Designing a minibinder against a cupin barrel

An arginine on a loop of the target offers a long, positively charged side chain at this binding site, with a histidine next door and several glutamates nearby. The target is a Cupin 2 conserved barrel domain-containing protein from the Parcubacteria group, and the binder is a helical minibinder of 91 residues. All structures and binding outcomes here were computed, and none was measured.

Target sequence: MSNLSLCVYIPKKVTDDTLAVSPMQGKRLLEPFKSASGSSAIYVLEDCEVDNEFEVHRHEADLWICLEGEVEFEVEGELIDPWTKKNADGSENTLELKAKQGAARGTKKYTLHRGDILLIPAGQPHTHRTLTSARLYIIKIPQSEVPLSDVPGLK

Starting binder: MRRLNEKELAGLLRFIYKVHRAFADHYDEARDAGEPGADEQHRASSKLFLRIQRAAQAQDFETVRGIVRELQASFPGVHEELLRELLARVT

Co-folded model of the target and the binder:
Amino acid sequence: MSNLSLCVYIPKKVTDDTLAVSPMQGKRLLEPFKSASGSSAIYVLEDCEVDNEFEVHRHEADLWICLEGEVEFEVEGELIDPWTKKNADGSENTLELKAKQGAARGTKKYTLHRGDILLIPAGQPHTHRTLTSARLYIIKIPQSEVPLSDVPGLK
Amino acid sequence: MRRLNEKELAGLLRFIYKVHRAFADHYDEARDAGEPGADEQHRASSKLFLRIQRAAQAQDFETVRGIVRELQASFPGVHEELLRELLARVT
Repeated sequence: MSNLSLCVYIPKKVTDDTLAVSPMQGKRLLEPFKSASGSSAIYVLEDCEVDNEFEVHRHEADLWICLEGEVEFEVEGELIDPWTKKNADGSENTLELKAKQGAARGTKKYTLHRGDILLIPAGQPHTHRTLTSARLYIIKIPQSEVPLSDVPGLK
Repeated sequence: MRRLNEKELAGLLRFIYKVHRAFADHYDEARDAGEPGADEQHRASSKLFLRIQRAAQAQDFETVRGIVRELQASFPGVHEELLRELLARVT
């Protein structure tokens, strides 16, 4: 038997049914995508009146596809005073960095509406904020690990 | 208006979102057609629908009615029949 990951199929009706339910205040990954994705890491994020911290993923790209609503992304540039995330056991997860809201300089901004796509390669600083509501596909795409020394703002 | 039971409230909330989606579709189409101001109107109407949703969850129907009338005044000609039905449901 092969060690290959299986293909993931998401019928349009599954997405349509999910989006027919009103958004809730806050941020969450929607079912059934969270459960159905398994290891493929295909999610639908729901944001409603949310402003997020900055993140860097050194080992994967994010492919964002806006399904409805409006969301502003801020990407690239350099993080200010970033920190590494902690794993559940308290050890450092150096593959994941965070910075406080607004703690970046030299960024680019993109406002996504329905149908817009944004690909954020591994190593790129990013955040997003939603003044009203939005739902987006997030597809996590493994990439070669970006050395910590190449992450902008870290020296 | 009397308090709604769980089933009645769920039905109202589904209808509120149906009207919200109709407005969003209207202004998404306007944006695709290049109409100026479509993004601002999409955002403005969405904020009002989020307020309606929260008020309806709390069964504060006076607030719901007030916001529906604000939608009628601020977005004339946009899905007026749906807004009339929504107002009727909360009166």

That arginine is R114. In the starting model, the binder's first helix faced it with D25 and D28, while the second helix ran past the target's E70, T132 and E49. Each mutant carried replacements in the binder and was compared with the baseline, the best design up to that point.

The first mutant combined R31D in helix 1 with R43E in helix 2, and it ranked far worse. R31 had rested against the target's H113, and R43 had formed a salt bridge with E70. The mutant could not be placed with confidence, but putting a glutamate opposite E70 plausibly turned attraction into repulsion.

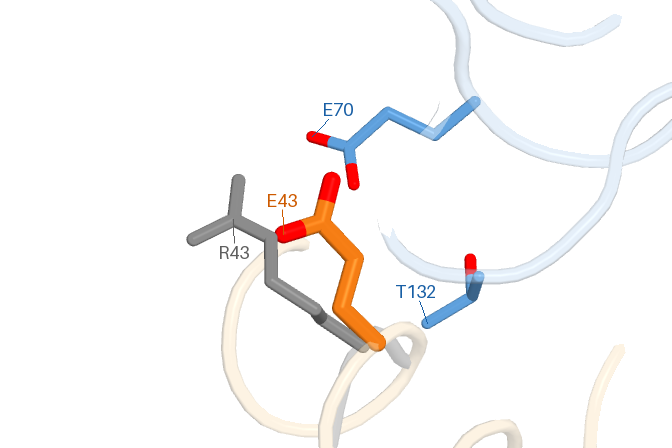
R43E near the target's E70 and T132, laid onto the earlier pose, with the old side chain gray, the new one orange and target residues blue. Dashes in these pictures mark polar contacts in a single prediction; the discussion ignores those that don't recur across predictions.

With R21K, in helix 1, predicted binding was stronger, and this became the baseline. Arginine and lysine both only grazed the target's L19, A20 and E68, so the contacts do not explain the gain.

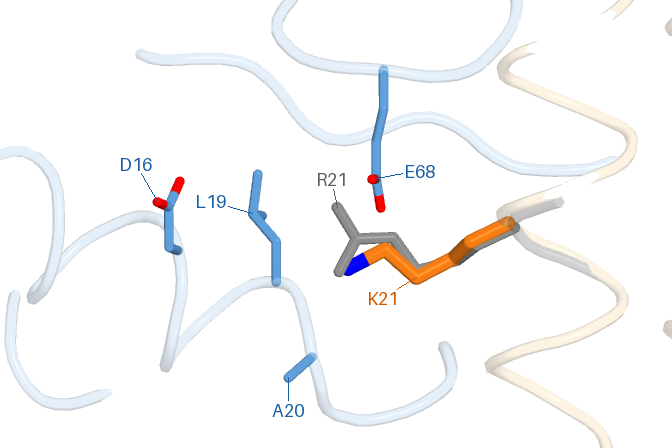
R21K beside the target's D16, L19, A20 and E68.

D39E, R43W and K47H, all in helix 2, were together predicted to be strongly deleterious. D39 had lain against the target's H113, R43 had paired with E70, and K47 had leaned on L131 and T132. No reliable pose emerged. Tryptophan cannot form a salt bridge, though any of the replacements could have contributed.

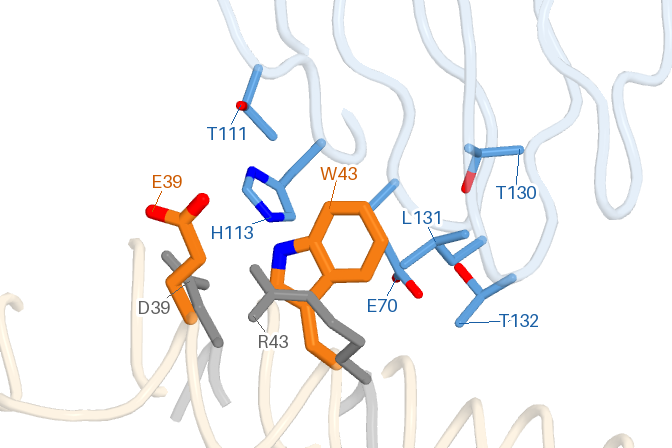
R43W and D39E among target residues including E70, H113 and T132.

A mutant with K21E, R31K and K47Q also ranked far worse. In the baseline, R31 touched the target's H113 and hydrogen bonded to the backbone of R114. The model gave no trustworthy arrangement to compare. Losing positive charge at binder positions 21 and 47 may have been costly beside the target's acidic residues.

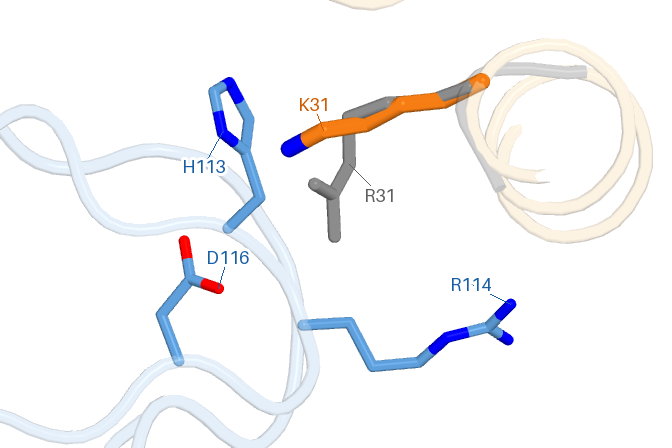
R31K laid onto the earlier pose, near the target's H113, R114 and D116.

Y17K with D25S, both in helix 1, made predicted binding much weaker. The tyrosine had covered the target's A20 through P23 and hydrogen bonded to E68, while D25 had paired with R114. Serine lacks the charge for that pairing, but with no dependable pose and both residues changed, the cause remained open.

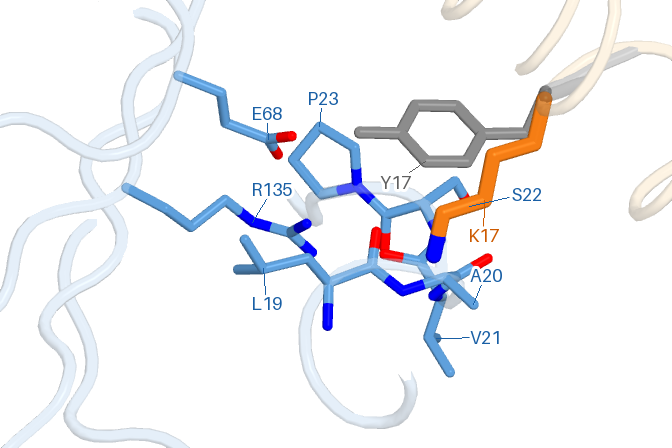
Y17K laid onto the earlier pose, by the target's L19 through P23, E68 and R135.

R54N, in helix 2, was predicted to bind more weakly. The arginine had formed a salt bridge with the target's E49, whereas the short, neutral asparagine merely brushed the target's Q25. The missing charge pair is the likely explanation.

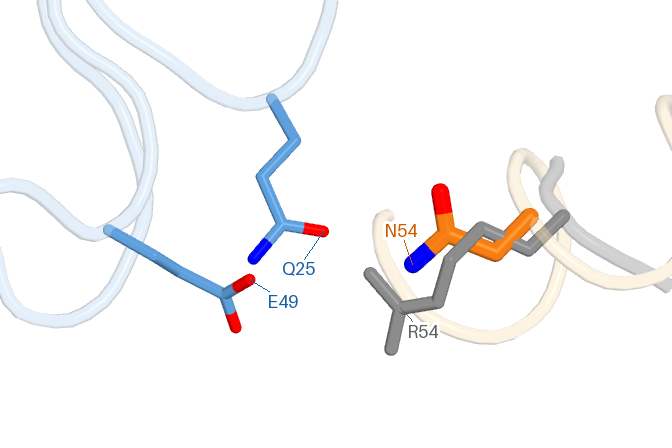
R54N with the target's Q25 and E49.

The pair R31Q and R43T ranked worse. Q31 stayed against the target's H113 and hydrogen bonded to it, but lacked the bond to the R114 backbone. T43 made a hydrogen bond to E70 in place of the salt bridge. Neutral polar groups thus kept these partners, yet together appeared to be poorer substitutes for the arginines.

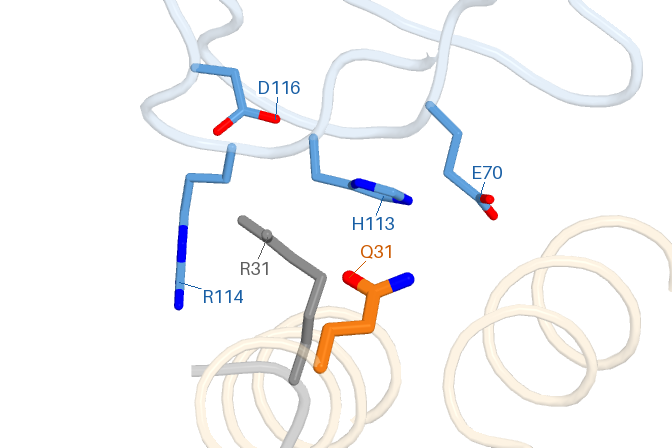
R31Q near the target's E70, H113, R114 and D116.

Y17R, Q53N and G66A together were predicted to bind much more tightly, and all were carried forward. R17 kept contact with the target's A20 and V21, hydrogen bonded to the L19 backbone, and formed a salt bridge with E68 where tyrosine had offered a hydrogen bond. It also came close to the target's like-charged R135.

In helix 2, Q53 had hardly reached the target's S22, but the shorter N53 settled against P23 and hydrogen bonded to its backbone. The binder's L50 gained contact with P23 too, while R31 lost its backbone bond and H42 left the target's G69. Position 66, in helix 3, had no steady target contact either way. The new polar contacts probably helped, though no replacement was tested alone.

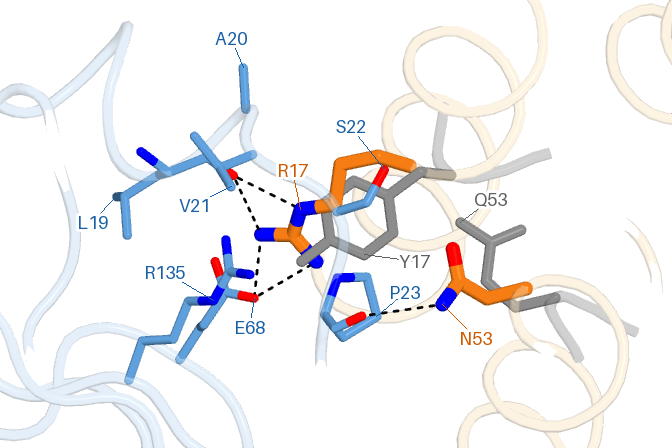
Y17R and Q53N with the target's L19 through P23, E68 and R135.

L50A was predicted to be strongly deleterious. This helix 2 leucine had nestled among the target's P23, C48, E49 and T132, and without it the binder had no convincing pose. Alanine is presumably too small to fill that space.

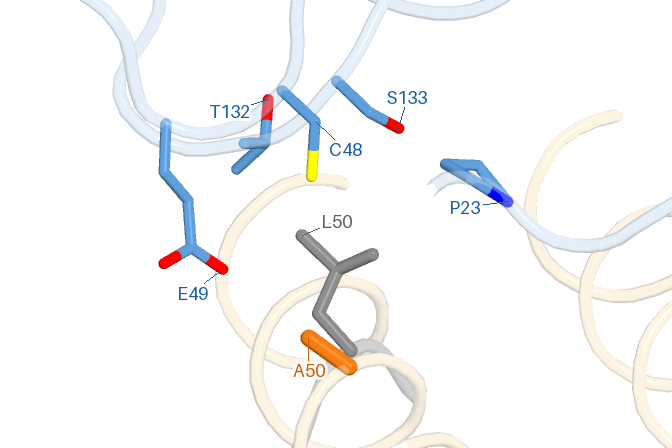
L50A amid the target's P23, C48, E49, T132 and S133.

Combining R31Y with V68I gave a mutant that ranked far worse. R31 had lain against the target's H113, while V68, in helix 3, had no lasting contact with the target. The pose became uncertain, leaving it unclear whether the rigid aromatic ring or a change within the binder was responsible.

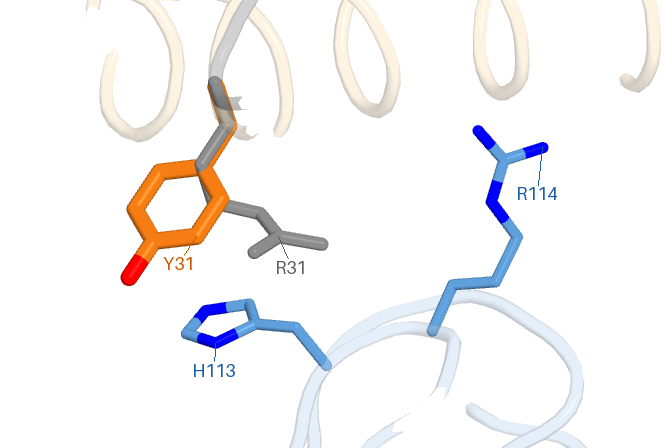
R31Y laid onto the earlier pose, next to the target's H113 and R114.

Predicted binding was much weaker with N53M. Asparagine had touched the target's P23 and bonded to its backbone, but methionine made no steady contact. The binder shifted, and R17 came away from the target's A20. A small hydrogen-bonding group here may help hold both helices in position.

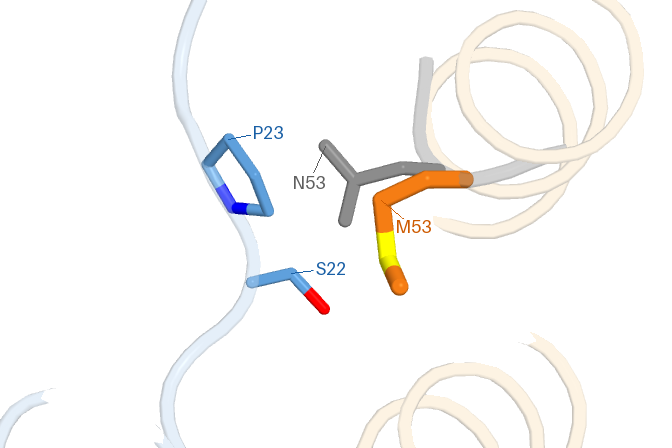
N53M near the target's S22 and P23.

D28Q, D39Q and L50M together ranked far worse. Q28 still touched the target's R114 but lost the salt bridge, and M50 kept only P23 of the leucine's partners. Q39 gained hydrogen bonds to E70 and H113, and the binder's H42 returned to G69. Those additions apparently could not make up for the lost charge and packing.

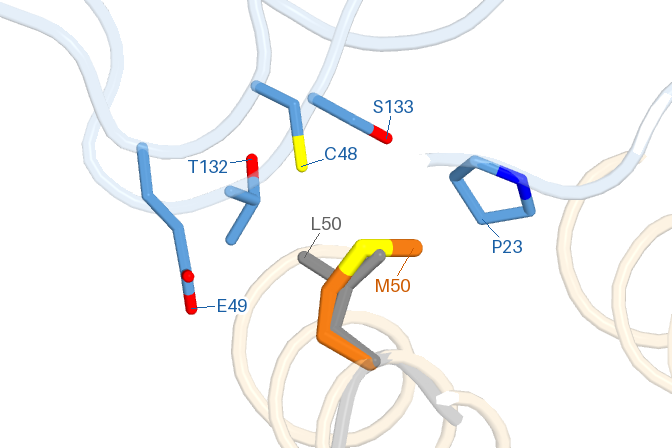
L50M with the target's P23, C48, E49, T132 and S133.

N53F was predicted to bind much more weakly. The binder adopted a different pose, with the phenylalanine against the target's L131 and T132 instead of P23. Like methionine, it cannot make asparagine's side-chain hydrogen bond, and its new hydrophobic contacts did not seem to compensate.

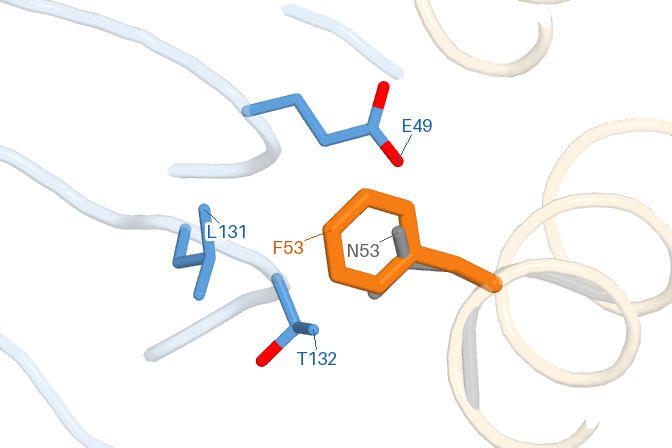
N53F by the target's E49, L131 and T132, with the old binder laid onto the new pose.

For D25F, the prediction was strongly deleterious. The aspartate's salt bridge with the target's R114 gave way to a glancing contact from the ring. The pose moved, and N53 lost its bond to the P23 backbone, suggesting that a charge pair on one helix helps position the other.

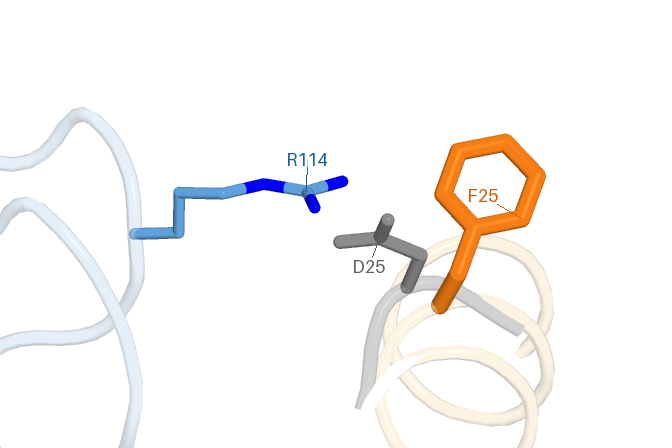
D25F opposite the target's R114.

R14W and R31Y, both in helix 1, made predicted binding much weaker. R14 had only skimmed the target's A20, and tryptophan found no stable contact. Y31 still lay against H113, but the binder shifted and K47 left the target's T132. Both mutants containing R31Y had fared poorly, although each carried another replacement.

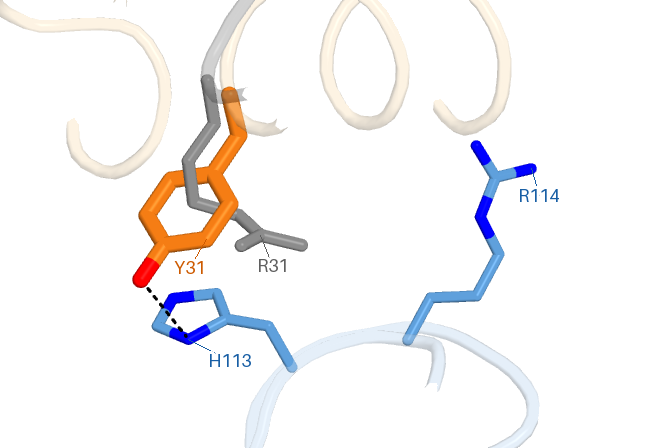
R31Y beside the target's H113 and R114.

K21R with A24S, in helix 1, was predicted to be beneficial and became the baseline. The restored arginine packed against the target's L19, where lysine had only brushed E68. S24 lightly touched E68 and G69, whereas alanine had made no steady contact. Since lysine had ranked better earlier, the preference at position 21 may depend on its surroundings, or the serine may have supplied the gain.

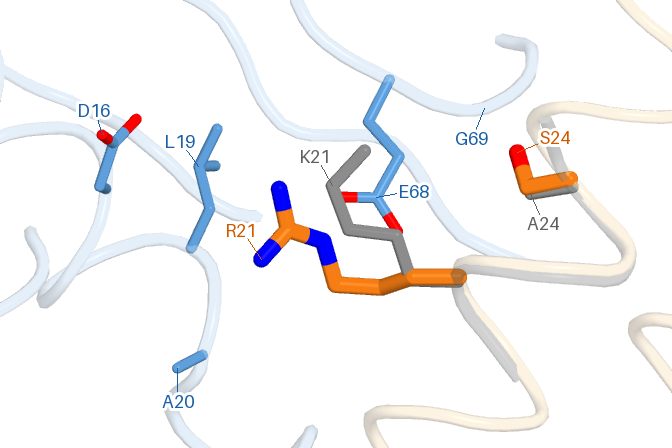
K21R and A24S near the target's D16, L19, A20, E68 and G69.

D39A ranked far worse. Both aspartate and alanine made only marginal contact with the target's H113, and the binder's H42 even regained contact with G69. These contacts do not account for so large a drop.

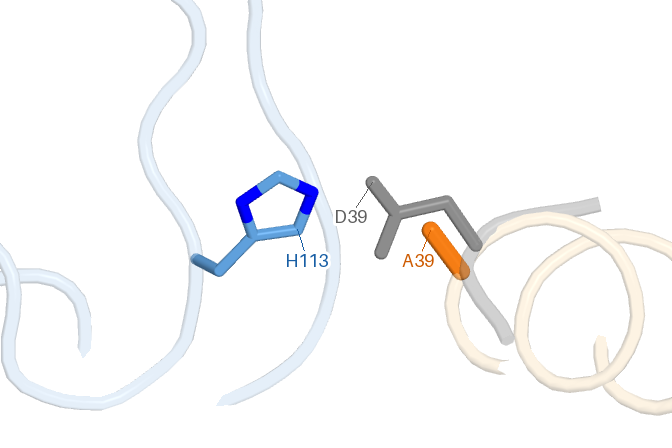
D39A near the target's H113.

D28P, E29S and K47R together were predicted to bind much more weakly. D28 had formed a salt bridge with the target's R114, E29 had just grazed it, and K47 had rested on T132. No pose was well supported. Proline removes the charge and tends to disrupt helices, making it a plausible but unisolated cause.

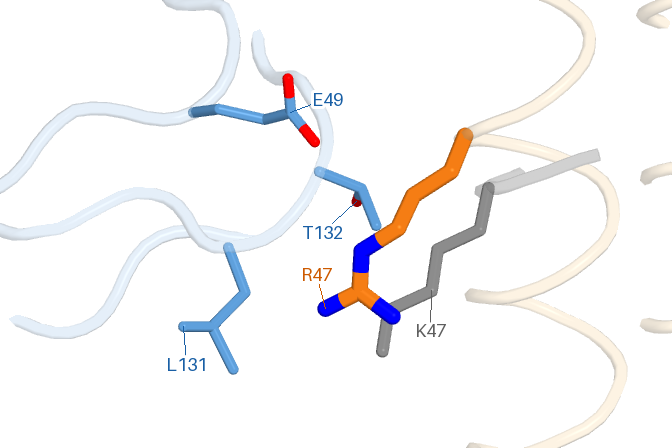
K47R with the target's E49, L131 and T132.

The best design overall was the one reached with K21R and A24S. It differed from the start by Y17R, A24S, Q53N and G66A, ranked far better, and had a confidently predicted interface.

Final binder: MRRLNEKELAGLLRFIRKVHRAFSDHYDEARDAGEPGADEQHRASSKLFLRINRAAQAQDFETVRAIVRELQASFPGVHEELLRELLARVT

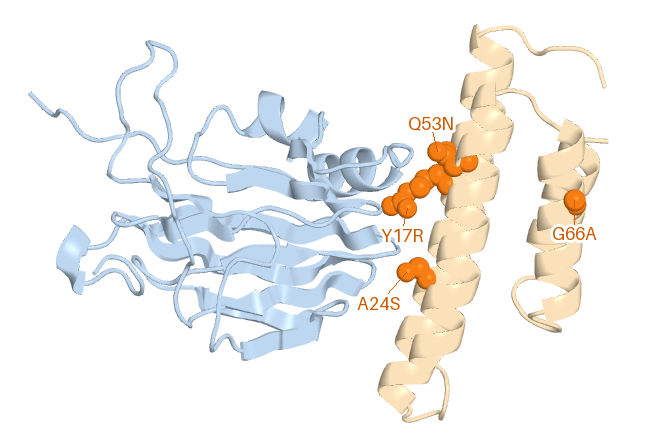
The final complex, with the target pale blue, the binder pale orange and side chains that differ from the start as orange spheres.

For this target, the predictions favor a binder that matches its charges. Aspartates at binder positions 25 and 28 pair with the target's R114. Arginines at binder positions 17, 43 and 54 meet the target's E68, E70 and E49, respectively. In the final model, the binder's R31 also bonds to H113 and pairs with D116, while its R21 rests on L19. The evidence is most direct for positions 25 and 54, where single replacements removed a salt bridge and weakened predicted binding.

The predictions also favor a close fit around the target's P23 and T132. Binder position 50 suits a leucine, packed against P23, C48, E49, T132 and S133, with the binder's S46 and K47 also covering T132. Position 53 suits a small amide able to reach the P23 backbone. The modelled outcomes argue against neutralizing or reversing the paired charges, shrinking the leucine, or putting a large hydrophobic side chain at position 25 or 53. They also favor keeping the binder's D39, despite how little it touches the target.